The target is a CinA family protein from Actinomycetes, possibly a single domain of it: MTRTQDLASRVGASARRSGLTVGTAESLTGGTVATALAAAPQASEWFQGSVVAYSPRVKQDVLGVTPGPVLTERCALEMARGAARLLEVDAAVSATGVGGPDPEEGEPPGTVWVAVVAPAGETCHRLALRGSPAEVVELAAEHALELLLGSLAVEDGFSEE

The starting binder is a nanobody, numbered sequentially along its chain: EVQLVESGGGLVQPGGSLRLSCAASGFTFSDYFMSWVRQAPGKGLEWIGRILFLGITFYNPSLKSLVTISRDNSKNTLYLQMNSLRAEDTATYYCATNSYEDPSFTLAYWGQGTTVTVSS

The two are predicted to dock like this:
Amino acid sequence: MTRTQDLASRVGASARRSGLTVGTAESLTGGTVATALAAAPQASEWFQGSVVAYSPRVKQDVLGVTPGPVLTERCALEMARGAARLLEVDAAVSATGVGGPDPEEGEPPGTVWVAVVAPAGETCHRLALRGSPAEVVELAAEHALELLLGSLAVEDGFSEE
Amino acid sequence: EVQLVESGGGLVQPGGSLRLSCAASGFTFSDYFMSWVRQAPGKGLEWIGRILFLGITFYNPSLKSLVTISRDNSKNTLYLQMNSLRAEDTATYYCATNSYEDPSFTLAYWGQGTTVTVSS
């Protein structure tokens, strides 16, 4: 079982326990996050779908991303918000970044922003991943699933303070 | 058997810094979220933050400027860096984790704690 498959299964278990629905907005990961979620147990009960917004125009027109640089916190958050609205899901995760081998927007290969919008709030993280373009994409998908899982979590007695 | 052992506590002056460690064994450390929680004398538990498998962190907003959580998966060790300490940061500091089978973040396994005293 790959790390990605394991994370996706845990996302599904969390979503089912909490009665939440999930979707994704993917750029560099090209649908690999959605593929992992769709393959998880009972996915039809909690996974609504994905938008692969690979180009800036698709990000803008489909997800409502504000025109401008796409390797940014703003773009990742807007992608996640757009997916949550479009797919009508409780939680959405986004990933935008540069897998390489060349830099983009002045950012080195391995620069990836991941964001989640969820009932507990929004979060966004900048990653500096290492490896070939294929490895960067795989690691980006793992981090996206990890952030999604962490954002679905409920801590007893702490999150309500 | 899951074991978590905190260390690095002690007496520190106000304005000082301290780094706590948590040594983990009995499970595949890299597969678990890890958390820091503290309890001031006579008070309830206060969540400090959580670090995910690959290093993404979540913090209690009231403590975010004071703490940094990190992990070294190769050493099975969790860290808490605390800076600009104040008397109100006097507490017992615990590391904790959830069970692998339970995707909720109910903290099922706890260390014994390490005591930090911030005093002039």
């Amino acid at each position: 079982m790959t790390r990605t498959q394991d994370l996706a299964s845990r996302v599904g278990a969390s979503a089912r326990r909490s009665g939440l629905t999930v979707g994704t907005a993917e750029s560099l990961t090209g649908g690999t996050v959605a593929t992992a979620l769709a393959a998880a147990p009972q996915a039809s009960e909690w996974f609504q779908g994905s938008v692969v917004a690979y180009s800036p125009r698709v990000k803008q027109d489909v997800l409502g991303v504000t025109p401008g640089p796409v390797l940014t916190e703003r773009c990742a958050l807007e992608m996640a918000r757009g997916a949550a609205r479009l797919l009508e899901v409780d939680a959405a995760v986004s990933a935008t970044g540069v897998g390489g081998p060349d830099p983009e927007e002045g950012e080195p290969p391995g620069t990836v922003w991941v964001a989640v919008v969820a009932p507990a709030g929004e979060t966004c993280h900048r990653l500096a991943l290492r490896g070939s373009p294929a490895e960067v994409v795989e690691l980006a998908a793992e981090h996206a699933l990890e952030l999604l899982l962490g954002s679905l979590a409920v801590e007893d007695g702490f999150s309500e303070e | 058997e899951v074991q978590l052992v905190e260390s690095g506590g002690g007496l520190v002056q106000p304005g000082g810094s301290l780094r706590l460690s948590c040594a983990a064994s009995g499970f595949t450390f890299s597969d678990y979220f890890m958390s820091w929680v503290r309890q001031a004398p006579g008070k309830g538990l206060e969540w400090i933050g959580r670090i995910l498998f690959l290093g993404i962190t979540f913090y209690n907003p009231s403590l975010k400027s004071l703490v940094t959580i990190s992990r070294d998966n190769s050493k099975n060790t969790l860290y808490l860096q605390m800076n600009s300490l104040r008397a109100e940061d006097t507490a017992t500091y615990y590391c904790a984790t959830n069970s692998y089978e339970d995707p909720s973040f109910t903290l099922a396994y706890w260390g014994q704690g390490t005591t930090v005293t911030v005093s002039s």

All structures and binding effects described here are computational predictions, with no experimental measurement behind them.

The variant F53M+D102S is predicted to leave binding about the same as in the starting design. In CDR2, Met53 keeps the backbone hydrogen bond to target Glu146 but gives up the contacts that Phe53 makes with target Arg3 and Leu7. In CDR3, Ser102 loses the salt bridge from Asp102 to target Arg17. These interactions appear dispensable, unless the substitutions offset each other. The starting design remains the parent.

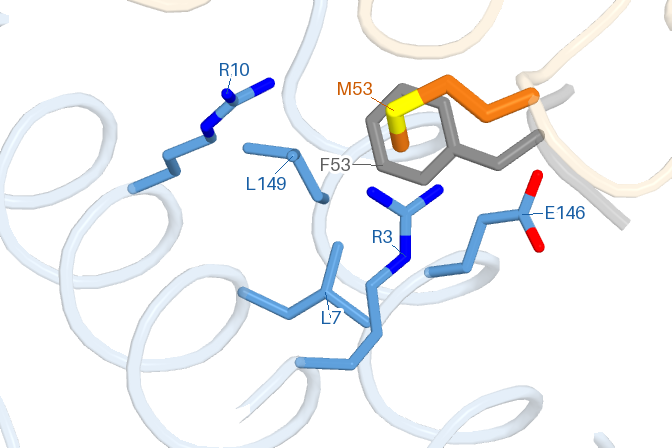
F53M near target Arg3, Leu7 and Glu146, with the old side chain in gray, the new one in orange and target residues in blue. Each close-up shows one of several predicted models, with close polar atoms joined by dashes; a bond that most other predictions lack is treated as absent in the text.

I56L+N98T gives a predicted gain. Leu56 in CDR2 retains the contacts of isoleucine with target His125 and Leu147 and also reaches His143. Alongside it, binder Thr57 gains a backbone hydrogen bond to target His125, and binder Phe58 meets target Val116. In CDR3, Asn98 only grazes target Arg10, and Thr98 has no persistent contact. A better fit of leucine's branching is a plausible explanation, although neither substitution is tested alone. This variant becomes the parent.

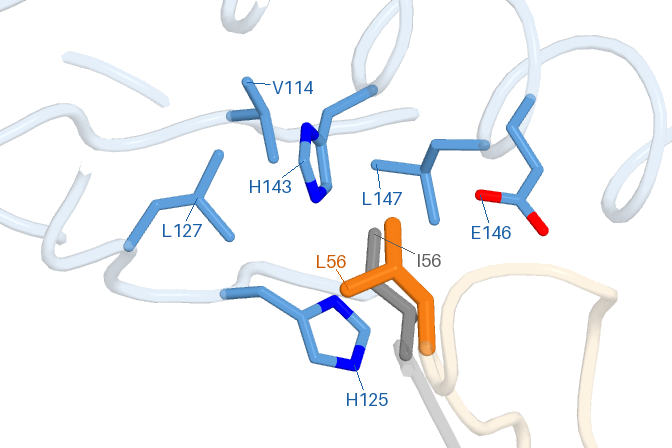
I56L beside target His125, His143 and Leu147.

R50K+F58H, both in CDR2, is expected to hurt. Whereas Arg50 rests against target Ala153 in the parent, Lys50 forms a salt bridge with target Glu155 and a hydrogen bond to the backbone of Gly150. His58 still touches target Leu147, Gly150 and Ser151 but loses Val116 and Thr123. The new polar interactions may not repay the nonpolar coverage lost with phenylalanine, and the parent is retained.

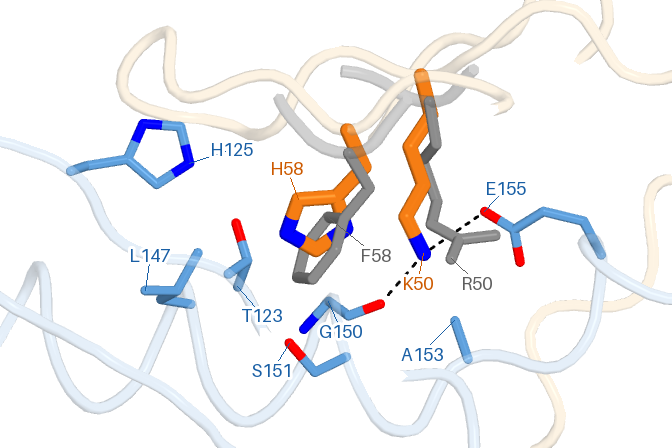
R50K+F58H with target Thr123, Leu147, Gly150 and Glu155.

F33Y+L52D produces a large predicted loss. In the parent, Phe33 of CDR1 lies against target Leu149 and Gly150, and Leu52 of CDR2 against Glu146 and Gly150 on the same helix. The variant cannot be placed reliably on the target, so its contacts are unknown. Asp52 would bring a negative charge close to target Glu146, a likely penalty, but the added hydroxyl of Tyr33 may also contribute.

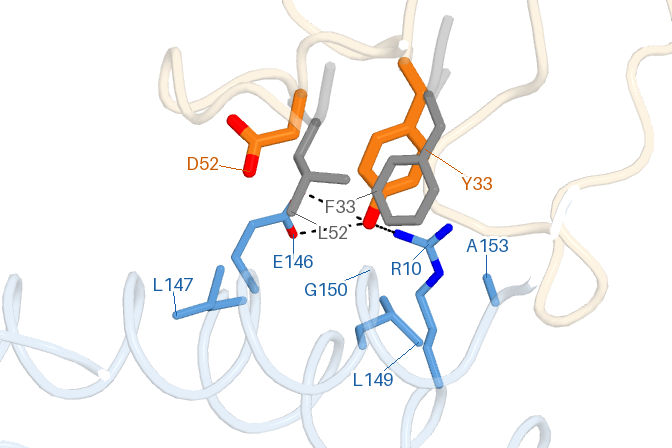
F33Y+L52D with target Glu146, Leu149 and Gly150.

The single substitution F105V is computed to be unfavorable. Phe105 in CDR3 covers target Leu149 and Ala153, while Val105 makes no lasting contact. The binder also shifts, and its Pro103 leaves target Ala13. Valine is hydrophobic but probably too short to reach this patch from the loop.

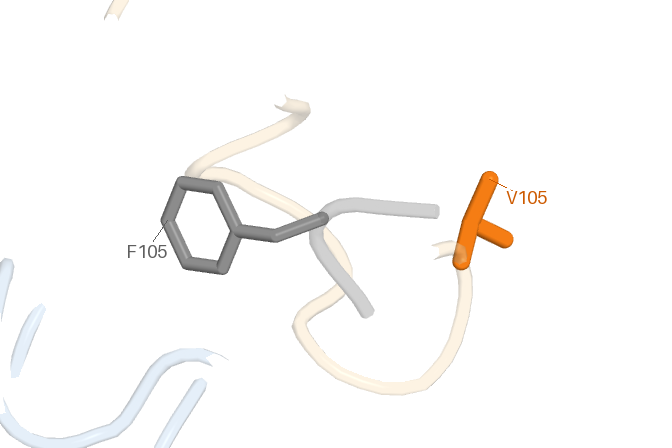
F105V, with the old binder laid onto the new pose and no target residue close enough to be drawn.

L52K+F105D is expected to hurt considerably, and the model finds no dependable binding arrangement for it. Both substitutions put charge where the parent uses nonpolar side chains: Leu52 against target Glu146 and Gly150, and Phe105 against target Leu149 and Ala153. Lysine could in principle pair with Glu146, but the cost of stripping water from charged groups and losing hydrophobic contact probably dominates.

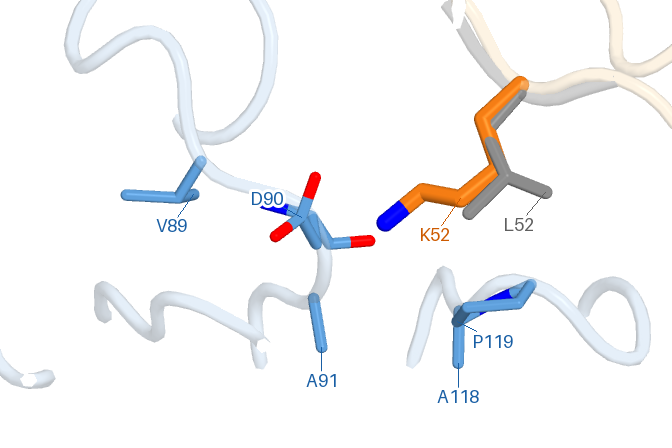
L52K, with the old binder laid onto the new pose and target Val89, Asp90, Ala91, Ala118 and Pro119 drawn.

Y100E, in CDR3, is computed to be favorable. Tyr100 has only marginal contact with target Arg10 in the parent, and Glu100 has no stable partner, so the contacts do not explain the result. A longer-range attraction between glutamate and the arginine is one possibility. The substitution is carried forward, joining I56L+N98T in the parent.

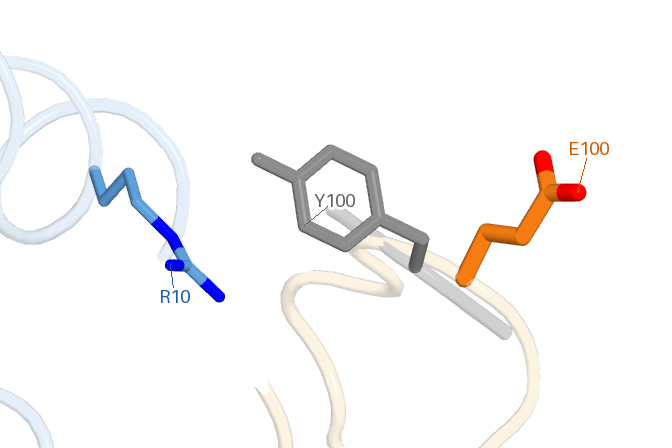
Y100E and target Arg10.

For F58P, the prediction is a large loss. The parent's Phe58 spans target Val116 and Thr123 on the strands and Leu147, Gly150 and Ser151 on the adjacent helix. With proline, no trustworthy model of the complex emerges. Proline removes the aromatic ring and the backbone amide hydrogen and restricts the chain, so it may both vacate this surface and distort the neighboring part of CDR2.

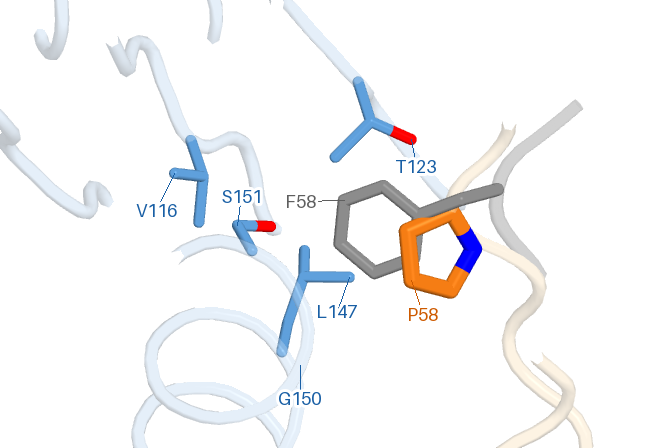
F58P with target Val116, Thr123, Leu147, Gly150 and Ser151.

T57S+P103R is computed to be strongly unfavorable. Ser57 lacks the backbone hydrogen bond from Thr57 to target His125 and only brushes that strand. In CDR3, Pro103 sits against target Ala13, Ser14 and Arg17, with a backbone hydrogen bond to Ser14; Arg103 keeps only Arg17, bringing like charges together. Binder Arg50 gains a salt bridge with target Glu155, while binder Trp47 loses target Asp156. Repulsion and a loosened strand contact could each contribute.

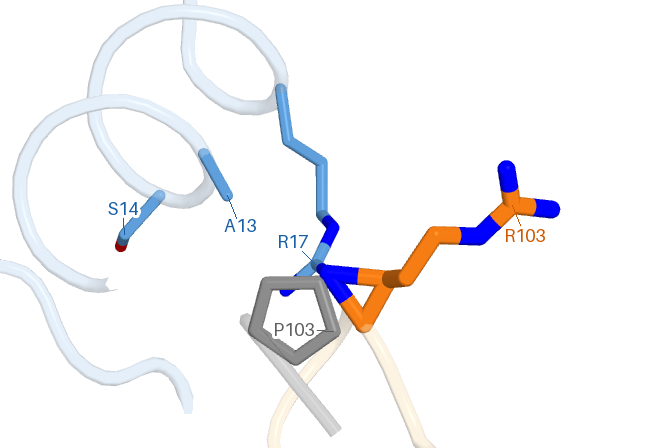
P103R near target Ala13, Ser14 and Arg17.

With F53S+L54Y in CDR2, a large loss is predicted. Ser53 keeps the backbone hydrogen bond to target Glu146 but trades the ring's packing against Leu7 and Glu146 for hydrogen bonds to target Arg3 and Glu146. Tyr54 stays against target His143 and Glu146 and bonds to Glu142, yet loses the backbone hydrogen bond from Leu54 to Glu146. Binder Phe33 and Trp47 also part from target Gly150 and Asp156, respectively. The added hydrogen bonds, which must compete with water, seem a poor exchange for the original fit.

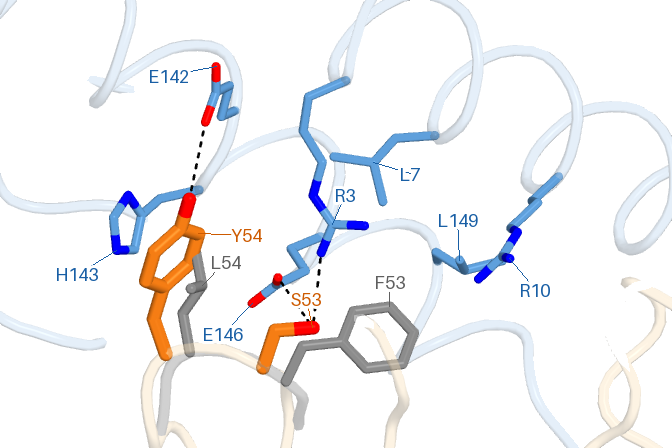
F53S+L54Y with target Arg3, Leu7, Glu142, His143 and Glu146.

L56I+P103D is expected to hurt substantially. With isoleucine restored, position 56 no longer reaches target His143, binder Thr57 loses its backbone hydrogen bond to target His125, and binder Phe58 loses target Val116. These are the contacts that appear with I56L+N98T, which supports a role for Leu56 in seating CDR2. Asp103 touches only target Ala13 and forms no salt bridge with Arg17. Since variants with either charge at 103 fare poorly, proline's shape may matter, although each carries a second substitution.

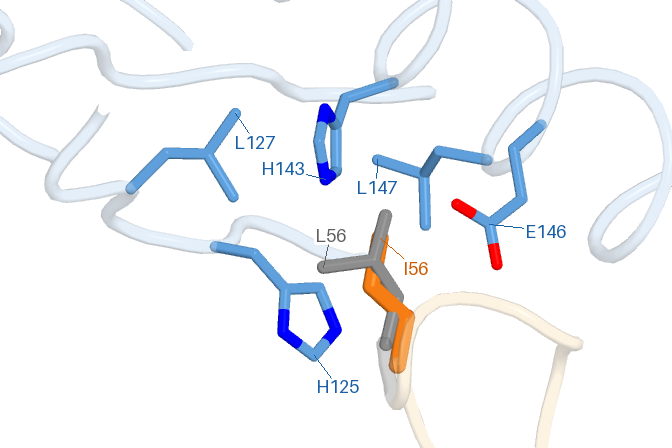
L56I beside target His125, His143 and Leu147.

L54N+F105W leads to a predicted loss. Asn54 preserves the backbone hydrogen bond to target Glu146 and adds hydrogen bonds to His143 and Glu146, but lacks leucine's packing against His143. Trp105 covers target Leu149 and Ala153 as phenylalanine does, and binder Trp47 loses target Asp156. Reduced nonpolar contact at 54 or extra bulk at 105 could be responsible; the contacts do not settle which.

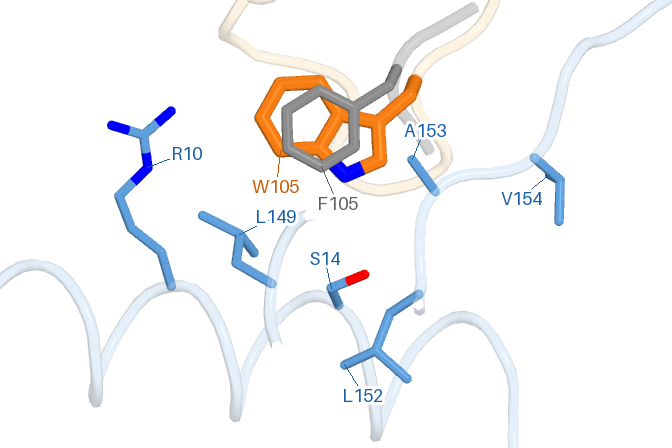
F105W near target Leu149, Leu152 and Ala153.

F33W+F53L is expected to help. Trp33 maintains the contacts with target Leu149 and Gly150 and adds a hydrogen bond to Glu146, as an indole can and a phenyl ring cannot. Leu53 gives up target Leu7 but keeps both its packing and its backbone hydrogen bond with Glu146. Elsewhere, binder Thr57 gains a further hydrogen bond to target His125, while binder Trp47 loses target Asp156 and binder Pro103 its backbone bond to target Ser14. Adding a polar bond without sacrificing packing at 33 may explain the gain, though the substitutions are not separated. Both pass into the new parent.

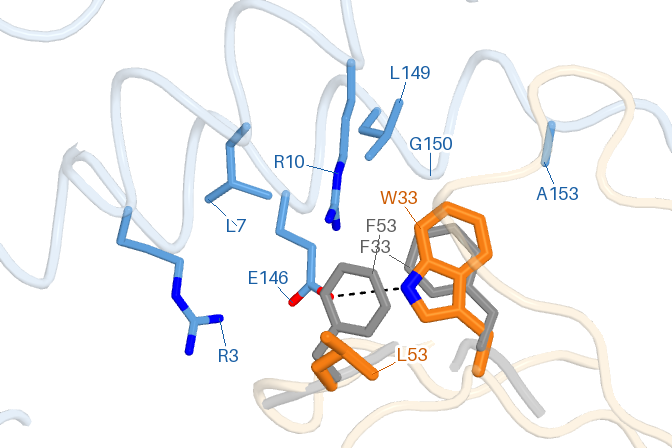
F33W+F53L with target Leu7, Glu146, Leu149 and Gly150.

S104T is computed to be essentially neutral. Ser104 in CDR3 skims target Arg17 and Val154, and Thr104 makes similarly faint contact with Arg17 alone. The extra methyl group apparently finds little to engage at this edge of the interface, and the parent keeps serine.

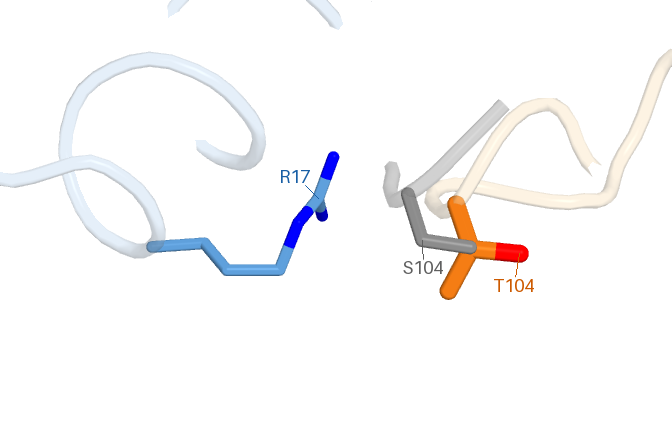
S104T and target Arg17.

For E101D, also in CDR3, no appreciable change is predicted. The shorter Asp101 loses the salt bridge from Glu101 to target Arg10, while binder Ser104 settles against target Arg17. Either the bridge contributes little or the new contact compensates for it. The substitution is not carried forward.

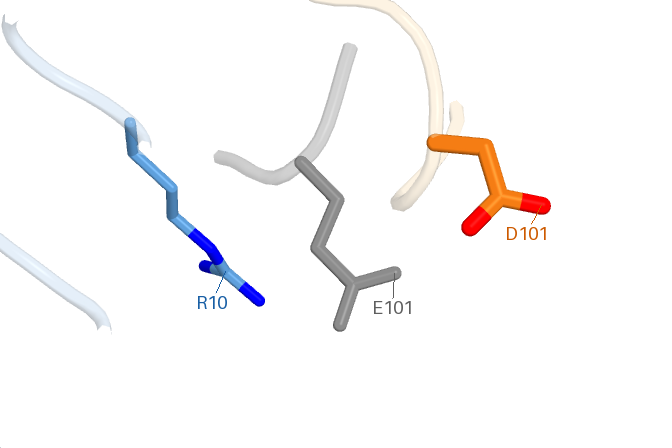
E101D and target Arg10.

L52Y+E100M results in a large predicted loss. Tyr52 contacts target Glu146 and Leu147, where leucine contacts Glu146 and Gly150, and the binder moves on the target. Its Leu54 no longer packs against target Glu146, its Leu56 exchanges target His125 for Leu127, and its Thr57 loses the backbone hydrogen bond to His125. Met100 has no steady partner, and Glu100 only skirts target Arg10. Tyrosine may be too bulky for the space over Gly150, although removing the previously favorable glutamate could also matter.

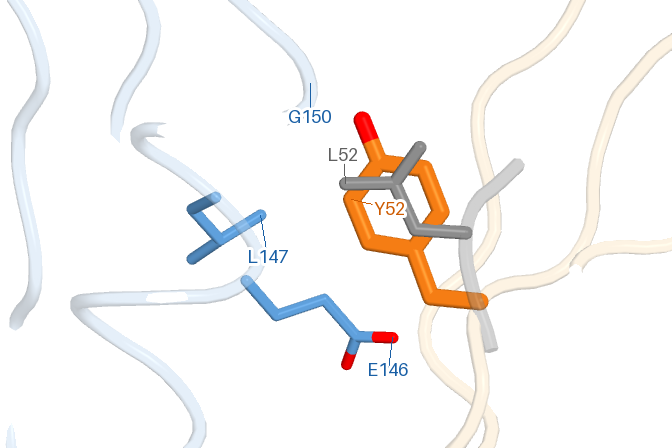
L52Y with target Glu146, Leu147 and Gly150.

The best design overall carries F33W+F53L+I56L+N98T+Y100E. It represents a large predicted gain over the starting nanobody, and its interface is modelled with moderate confidence.

Its sequence is: EVQLVESGGGLVQPGGSLRLSCAASGFTFSDYWMSWVRQAPGKGLEWIGRILLLGLTFYNPSLKSLVTISRDNSKNTLYLQMNSLRAEDTATYYCATTSEEDPSFTLAYWGQGTTVTVSS

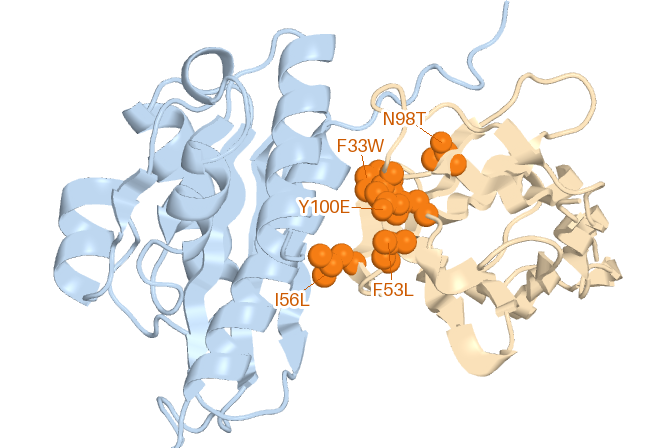
The final complex, with the target in pale blue, the binder in pale orange and side chains that differ from the start as orange spheres.

The predictions favor a binder that covers the target helix from Glu142 to Ser151, and the neighboring strands, with mostly nonpolar side chains of the proper size. CDR2 supplies much of this surface: leucine at 52 over target Gly150, leucines at 53 and 54 whose backbones bond to target Glu146, leucine at 56 and threonine at 57 against target His125, and phenylalanine at 58 between helix and strands. Tryptophan at binder position 33 combines packing with a hydrogen bond to Glu146, and phenylalanine at 105 reaches target Leu149 and Ala153. Framework residues Val37, Leu45, Trp47 and Trp110, with CDR3 Leu107, surround target Phe158, although no variant tests them.

At the CDR3 periphery, glutamate is preferred to tyrosine at 100, and conservative changes at 101 and 104 are tolerated. The clearest things to avoid are proline at 58 and a short side chain such as valine at 105. Paired substitutions also argue, less directly, against charge at 52, 103 or 105, a bulky ring at 52, and trading nonpolar contact at 53, 54 or 58 for polar groups, even when new hydrogen bonds appear in the model.